**Target:** an RGS domain-containing protein from Bilateria. Its sequence is IEVNLCFLSPKPTLEDARSWTISFEKVMKSAAGRSCFRQFLRTEFSEENMMFWLACEELKKETNKTVVEEKVRQIYEDFISILSPKEVRWHHGRTEDLINRNMLEPTSHTFDDAQQQIYTLMQRDSYPRFINSATYTDLLKGLEDPPPEP

**Starting binder:** a 65-residue minibinder with the sequence MFSFSPAEIVAELREEYGGFDPEEREILEEIKNAKDEKELFEAVILLRLVVRHNRRRRRRRRRRQ

Computed backbone of the complex, before any changes:
């Protein structure tokens, strides 16, 4: 049980934590919610979806064209590419041709649709398990029934 | 000229990956039904993202056992 994850972000109020069951949006708009959800995702080895989503959020904020191009390339390599550096040099197929053509002029919005779909996948799949998980329910119980004060 | 057939892309992806779980097959249907190159690109990117994540997750779980 990762009780200490709450120290990495502002401790939520009971009202905040309870609101996370209302919708996935409530979780993702809360710093403590994202931290707790990310902790849950680690227990399922699924944190990469959250990392991709966050990287795309940072990409959307970028205004420098050179940095946008660098970040798009980094996101592709970190989360999407299936090839080693050696395989990239030798891979020649319609799928890679499609990808390369569409990444010649990348923008801060290159991954917007993928980002939205990953959000929807987390919302549909991971989120129901999160609100029923020990990660969330233990946090909630600690907030509802704090230790007695002297 | 880079005109891309969804059918060719699907065939290539099936050969590359060998098989897909239900979540991945849903995305493969999006590839099949793409109406233009933008939709095709976006669905292909999503498929690669999801397959890569799922396979890395399965490998990490096996190593823990």
């Amino acid at each position: 049980i990762e009780v200490n994850l709450c120290f990495l972000s502002p401790k939520p109020t009971l009202e905040d934590a309870r609101s996370w069951t209302i919708s996935f949006e409530k979780v993702m708009k809360s710093a403590a919610g994202r931290s707790c959800f990310r902790q849950f995702l680690r227990t399922e080895f699924s944190e990469e979806n959250m990392m991709f989503w966050l990287a795309c959020e940072e990409l959307k904020k970028e205004t420098n064209k050179t940095v946008v191009e660098e970040k798009v390339r980094q996101i592709y390599e970190d989360f999407i590419s299936i090839l080693s550096p050696k395989e990239v040099r030798w891979h020649h197929g319609r799928t890679e041709d499609l990808i390369n053509r569409n990444m010649l002029e990348p923008t801060s919005h290159t991954f917007d649709d993928a980002q939205q779909q990953i959000y929807t996948l987390m919302q549909r799949d991971s989120y129901p398990r999160f609100i029923n998980s020990a990660t969330y329910t233990d946090l909630l119980k600690g907030l509802e029934d704090p230790p007695p004060e002297p | 000229m880079f005109s891309f057939s969804p059918a060719e892309i699907v065939a290539e992806l099936r050969e590359e990956y060998g098989g897909f779980d239900p979540e991945e097959r849903e995305i493969l249907e999006e590839i099949k039904n793409a109406k233009d190159e933008k939709e095709l690109f976006e669905a292909v990117i999503l498929l690669r993202l999801v397959v890569r994540h799922n396979r890395r997750r399965r490998r990490r779980r096996r190593r823990r056992q």

No measured affinities support anything below: the structures and the verdicts on binding are all computed, and whether any of these designs binds in reality is unknown.

**Step 1: L40R**

The mutation L40R, in the binder's third helix, was expected to reduce affinity by a large margin, so the parent stayed as it was. In the parent, L40 rested against the target's L98, one nonpolar side chain against another. R40 had no steady contact with the target. The likely reason is that a charged arginine is a poor replacement for leucine beside a nonpolar partner. The first helix suffered too: I9 lost its packing on the target's R94 and T95, and E16 its packing on I82. A new salt bridge between the binder's E23 and the target's R124 did not make up for this in the prediction.

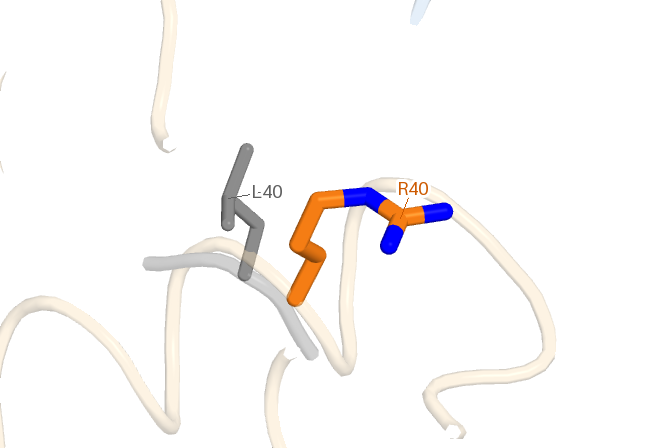
Close-up of the L40R mutation, with the old side chain in gray and the new one in orange, the old binder laid onto the new pose, and no target residue close enough to be drawn in blue. The close-ups each come from a single predicted structure, whose polar contacts are dashed; the text follows the consensus of the predictions, so the two can differ.

**Step 2: Y17F**

Y17F, in the binder's first helix, removed a single hydroxyl group. Computed binding went down, and the parent was kept. Both the old tyrosine and the new phenylalanine packed on the target's I82, so the local contact survived. Elsewhere, the binder's R52 gained a hydrogen bond to the backbone of the target's F79 and packing on I82, while I45 lost its contact with I99. These changes are mixed and do not clearly explain the drop. The tyrosine's hydroxyl may matter in some way the contacts do not show.

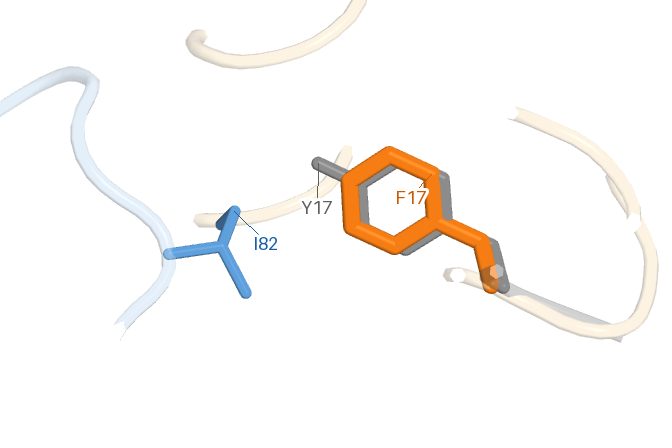
Close-up of the Y17F mutation beside the target's I82.

**Step 3: F41N**

F41N, in the third helix, was computed to be strongly unfavorable, and the design without it remained the parent. F41 had been a broad nonpolar contact, touching the target's L98, I99, N102 and M103. N41 kept none of these steadily, and the predicted pose shifted. The binder's V44 also lost its packing on L98 and I99, and E37 its hydrogen bond to N102. A reasonable inference is that asparagine, small and polar, could not replace the nonpolar surface that phenylalanine had supplied.

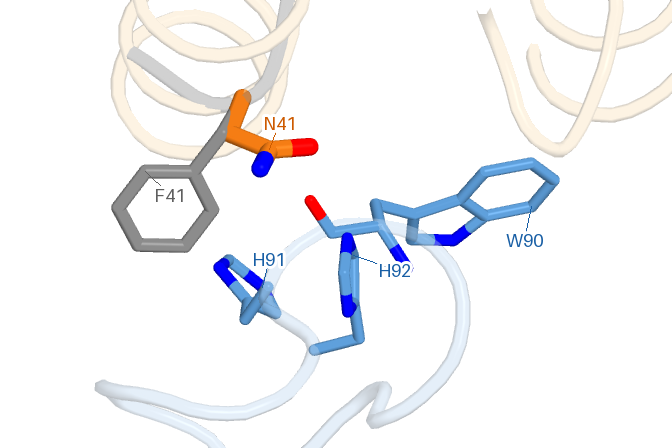
Close-up of the F41N mutation, with the old binder laid onto the new pose and the target's W90, H91 and H92 drawn.

**Step 4: R48H**

With R48H, also in the third helix, affinity was expected to fall, and the change was not carried forward. R48 had done two jobs: it packed on the target's I80 and I82, and it formed a salt bridge with E96. H48 kept only the packing on I80. Histidine is shorter than arginine and often uncharged, which probably explains the lost salt bridge. The binder's E23 gained a salt bridge with the target's R124, but F41 lost its contact with M103 and I45 its contact with I99.

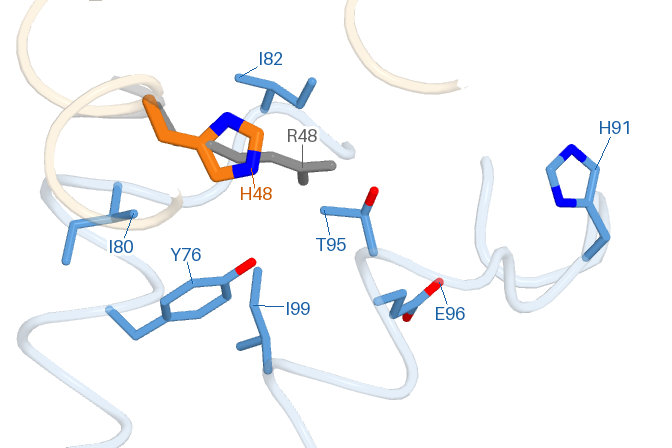
Close-up of the R48H mutation, with the target's Y76, I80, I82, H91, T95, E96 and I99 drawn.

**Step 5: V44F and R52V**

This step combined two mutations in the third helix, V44F and R52V. Together they were predicted to be highly unfavorable, and the parent did not change. In the parent, V44 packed on the target's L98 and I99. R52 formed hydrogen bonds to the backbone of the target's E77, D78 and S81, and packed on F79 and I80. The model gave no reliable placement for the double mutant, so its new contacts cannot be read. Valine's side chain cannot form hydrogen bonds like those of R52, which may have contributed, but the two mutations were never separated.

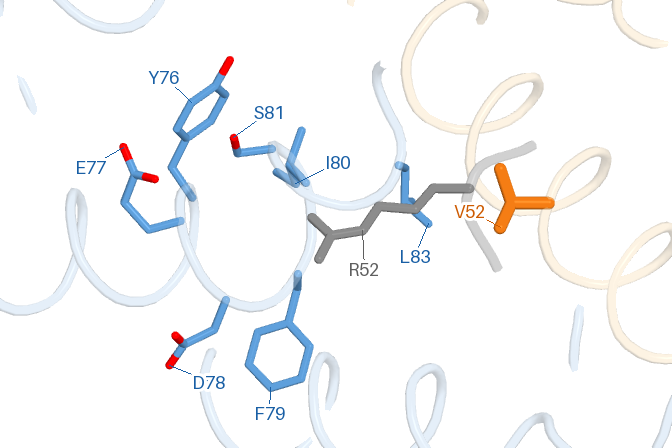
Close-up of the R52V mutation, with the target's Y76, E77, D78, F79, I80, S81 and L83 drawn.

**Step 6: E42R**

E42R reversed a charge in the third helix. It was computed to be unfavorable, and the parent kept its glutamate. On paper the swap looks sensible, because E42 sat against the target's D113, which carries the same negative charge. Yet R42 made no steady contact with the target, and the neighboring L46 lost its packing on I118. Opposite charge alone was evidently not enough in the model. Why the arginine failed to engage D113 is not clear from the contacts.

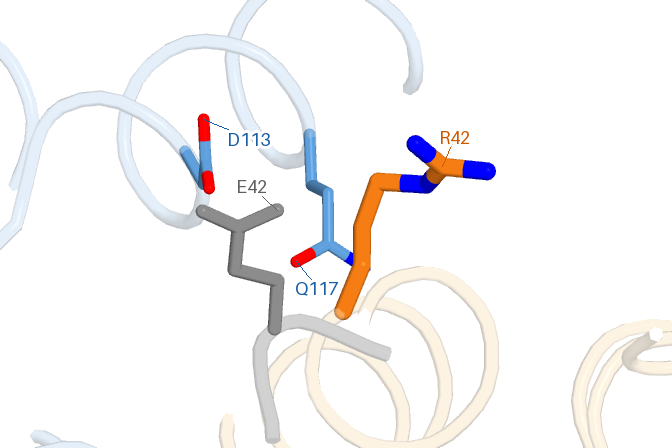
Close-up of the E42R mutation near the target's D113 and Q117.

**Step 7: F2P and R48I**

F2P, in the loop at the start of the binder, was tried together with R48I in the third helix. Computed binding went down, and neither mutation was kept. F2 had formed a hydrogen bond to the target's R101 through its own backbone; P2 had no steady contact. I48 still packed on the target's I80 but lost the contact with I82 and the salt bridge with E96. Isoleucine has no charge with which to keep that bridge, a plausible part of the cause, though the pair does not show how much each mutation contributed.

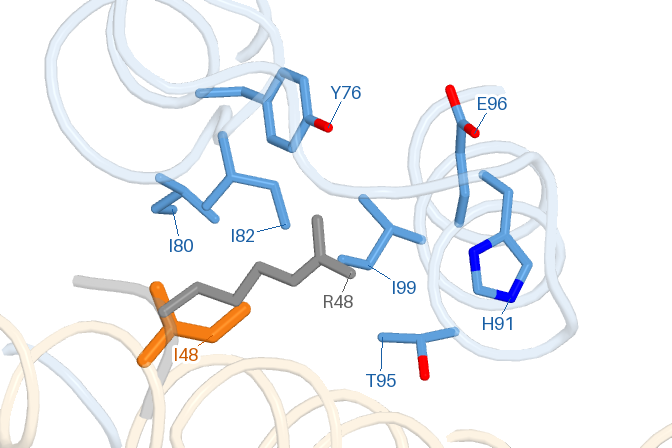
Close-up of the R48I mutation, with the target's Y76, I80, I82, H91, T95, E96 and I99 drawn.

**Step 8: V44I and L46I**

V44I and L46I exchanged nonpolar residues for another nonpolar residue at two places in the third helix. The pair left predicted affinity about where it was, so the parent stood. The contacts did move: position 44 went from the target's L98 and I99 to T95, and position 46 kept Q117 but exchanged I118 for A114. Farther along the helix, R52 and H53 each lost some contact, while F41 gained packing on T110. Similar size and polarity probably kept the overall balance level, though the two effects cannot be told apart.

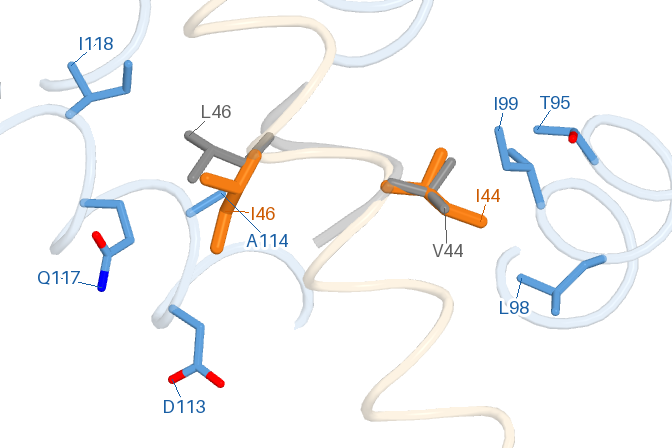
Close-up of the L46I and V44I mutations, with the target's T95, L98, I99, D113, A114, Q117 and I118 drawn.

**Step 9: L40Y**

L40Y returned to the third-helix position that faces the target's L98. It was expected to reduce affinity greatly, and leucine stayed in the parent. The model did not produce a pose for Y40 that could be trusted, so there are no new contacts to compare with the old packing on L98. Tyrosine is bulkier than leucine and carries a polar hydroxyl, and either feature could be at fault. Like the arginine tried here before, it departs from a compact, fully nonpolar side chain.

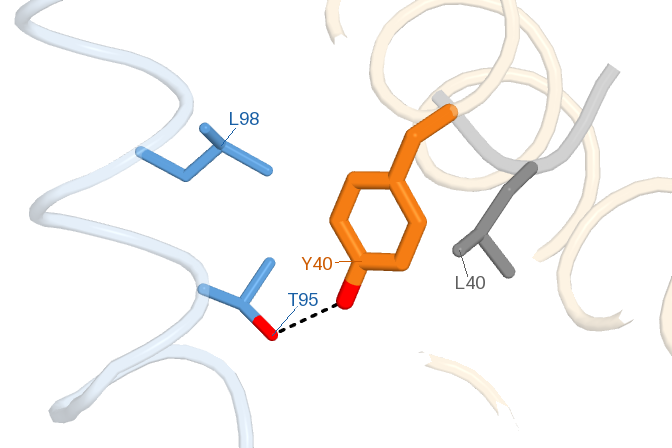
Close-up of the L40Y mutation near the target's T95 and L98.

**Step 10: R61Y**

R61Y, near the end of the third helix, produced little change in computed binding, and the parent was retained. R61 had packed on the target's F45. Y61 came only marginally within reach of the same residue. An aromatic ring might seem a natural partner for a phenylalanine, but the model showed no gain from it. The weak contact suggests that this position has only a small influence on the predicted interface.

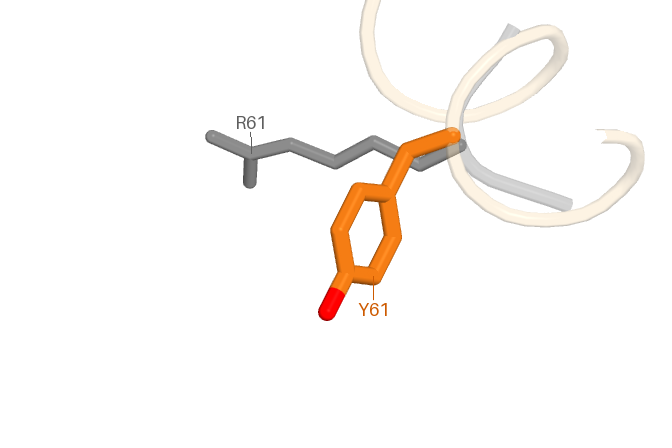
Close-up of the R61Y mutation, with the old binder laid onto the new pose and no target residue close enough to be drawn.

**Step 11: E42Q and L46F**

E42Q and L46F, both in the third helix, were made together. The pair was expected to enhance affinity, and the design carrying both became the new parent. E42 had packed on the target's D113 despite the matching charges. Q42 kept that packing, and its side chain added hydrogen bonds to the backbone of T110, D113 and A114. F46 packed on Q117 and I118, as L46 had. Nearby, F41 gained contact with T110 and I45 with A114. Removing the like charge while keeping a polar side chain plausibly helped, but the test does not separate Q42 from F46.

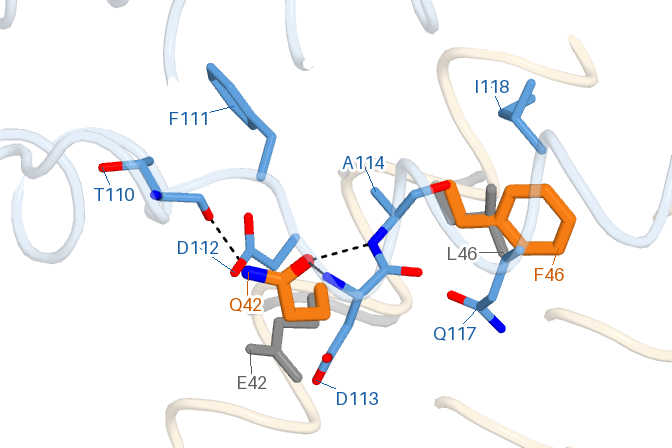
Close-up of the E42Q and L46F mutations, with the target's T110, F111, D112, D113, A114, Q117 and I118 drawn.

**Step 12: F4L and L49D**

F4L, in the opening loop, was paired with L49D in the third helix. Computed binding went down sharply, and the parent from the previous step was kept. F4 had packed on the target's D97, L98 and R101, and L49 on F52, F79, I80 and I118. No dependable pose emerged for the double mutant, so the new contacts are unknown. Putting a negatively charged aspartate among those mostly aromatic and aliphatic residues is the likelier problem, although F4L was not tested alone.

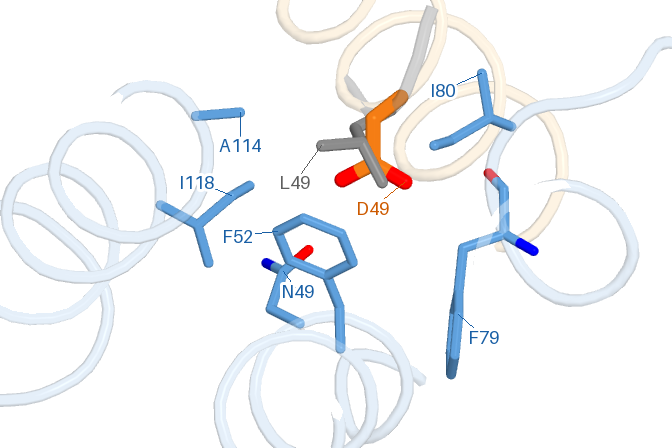
Close-up of the L49D mutation, with the variant laid onto the earlier design's pose and the target's N49, F52, F79, I80, A114 and I118 drawn.

**Step 13: R52H**

R52H, in the third helix, left predicted affinity roughly unchanged, so arginine remained in the parent. There, R52 formed hydrogen bonds to the backbone of the target's D78, F79 and S81 and packed on F79. H52 kept only the hydrogen bond to the backbone of F79, and packed on I80 instead. Histidine can still form hydrogen bonds, which may be why the smaller set of contacts cost so little in the model.

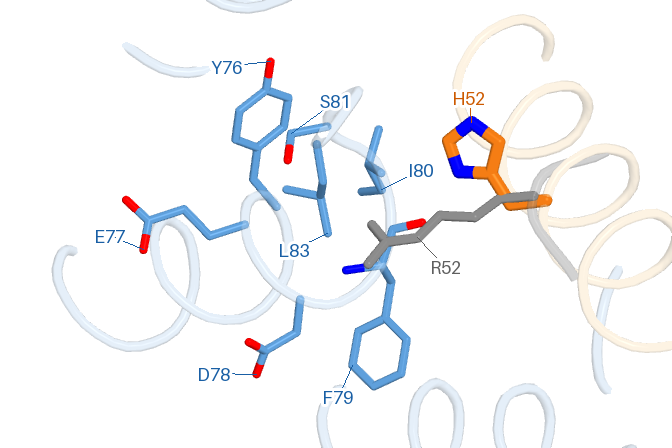
Close-up of the R52H mutation, with the target's Y76, E77, D78, F79, I80, S81 and L83 drawn.

**Step 14: L49W**

L49W was computed to be highly unfavorable, and the parent kept its leucine. W49 still packed on the target's F52, F79 and I118, and it added N49, but it lost I80. Elsewhere, the binder's E30 lost a hydrogen bond to Q117, and I45 its contact with I99. Tryptophan is nonpolar enough for these surroundings but much larger than leucine, so its bulk probably disturbed the fit.

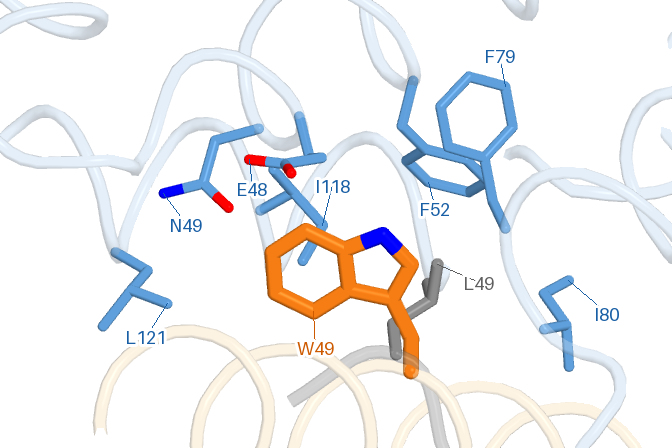
Close-up of the L49W mutation, with the target's E48, N49, F52, F79, I80, I118 and L121 drawn.

**Step 15: F41Y**

F41Y added one hydroxyl group to the third-helix phenylalanine. Affinity was expected to fall, and the parent was unchanged. Y41 still packed on the target's I99, N102 and M103, and it gained L98 but lost T110. Q42 lost its hydrogen bond to the backbone of D113, and I45 its packing on A114. The added polar group may be a poor fit in a largely nonpolar contact.

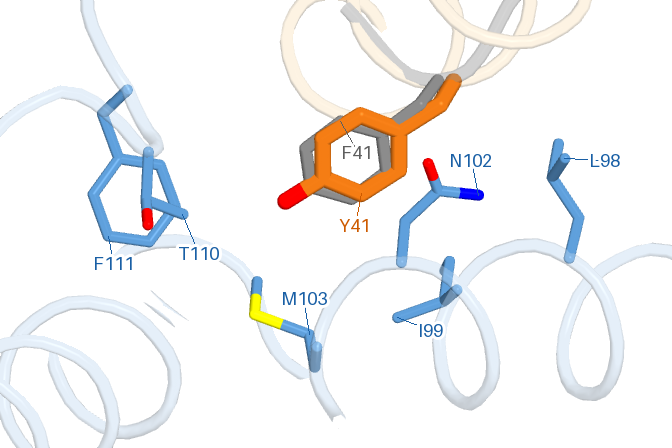
Close-up of the F41Y mutation, with the target's L98, I99, N102, M103, T110 and F111 drawn.

**Step 16: H53T**

H53T, in the third helix, was computed to be favorable, and the mutation was carried forward into a new parent. H53 had packed on the target's S46 and N49. T53 kept the packing on S46 and formed a hydrogen bond to N49. The binder's I45 lost its contact with I99, which evidently did not outweigh the gain. A small side chain with a hydroxyl seems to suit this polar pair of target residues.

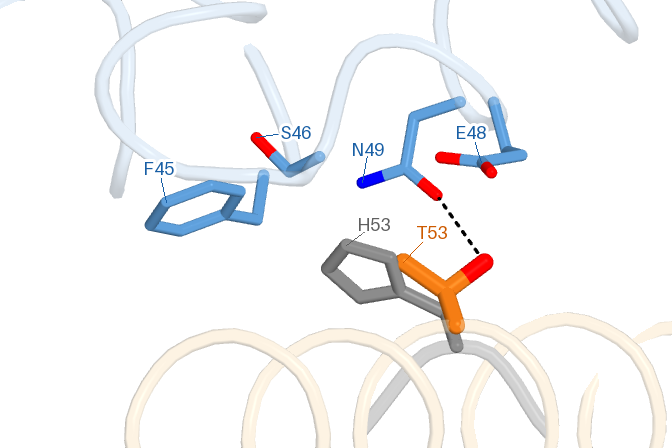
Close-up of the H53T mutation, with the target's F45, S46, E48 and N49 drawn.

**The final design**

The best design overall carried E42Q, L46F and H53T, and its predicted affinity was better than the starting binder's.

**Final binder:** MFSFSPAEIVAELREEYGGFDPEEREILEEIKNAKDEKELFQAVIFLRLVVRTNRRRRRRRRRRQ

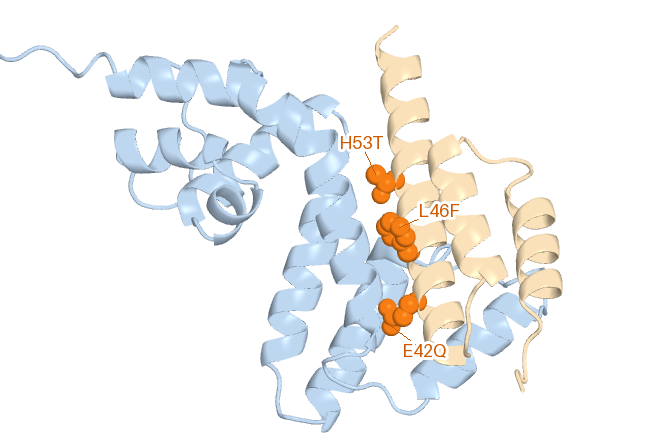
The whole final complex, with the target in pale blue, the binder in pale orange, and the side chains that differ from the start shown as orange spheres.

**What this target wants from a binder**

The predictions favor a third helix that presents a nonpolar face with charged and polar residues around it. L40, against the target's L98, and L49, against F52, F79, I80 and I118, should stay leucine: polar, charged or bulkier replacements came with large predicted losses, though L49D was tested only alongside F4L. F41 should stay phenylalanine, since even tyrosine was predicted to be worse. Position 44 appears to accept isoleucine, at least together with L46I.

R48 is best kept for its salt bridge with the target's E96 and its packing on I80 and I82. Position 52 needs a side chain that can form hydrogen bonds to the target's backbone; histidine roughly matched arginine, while valine appeared only in a pair that did badly. At position 42, near D113, neutral glutamine looks better than either charge, though its benefit came together with L46F. Threonine suits position 53, beside S46 and N49.

Y17 is worth keeping even though the contacts do not say why, and position 61 seems to matter little. The main things to avoid are charge or excess bulk in the nonpolar contacts, and the assumption that an opposite charge will find its partner.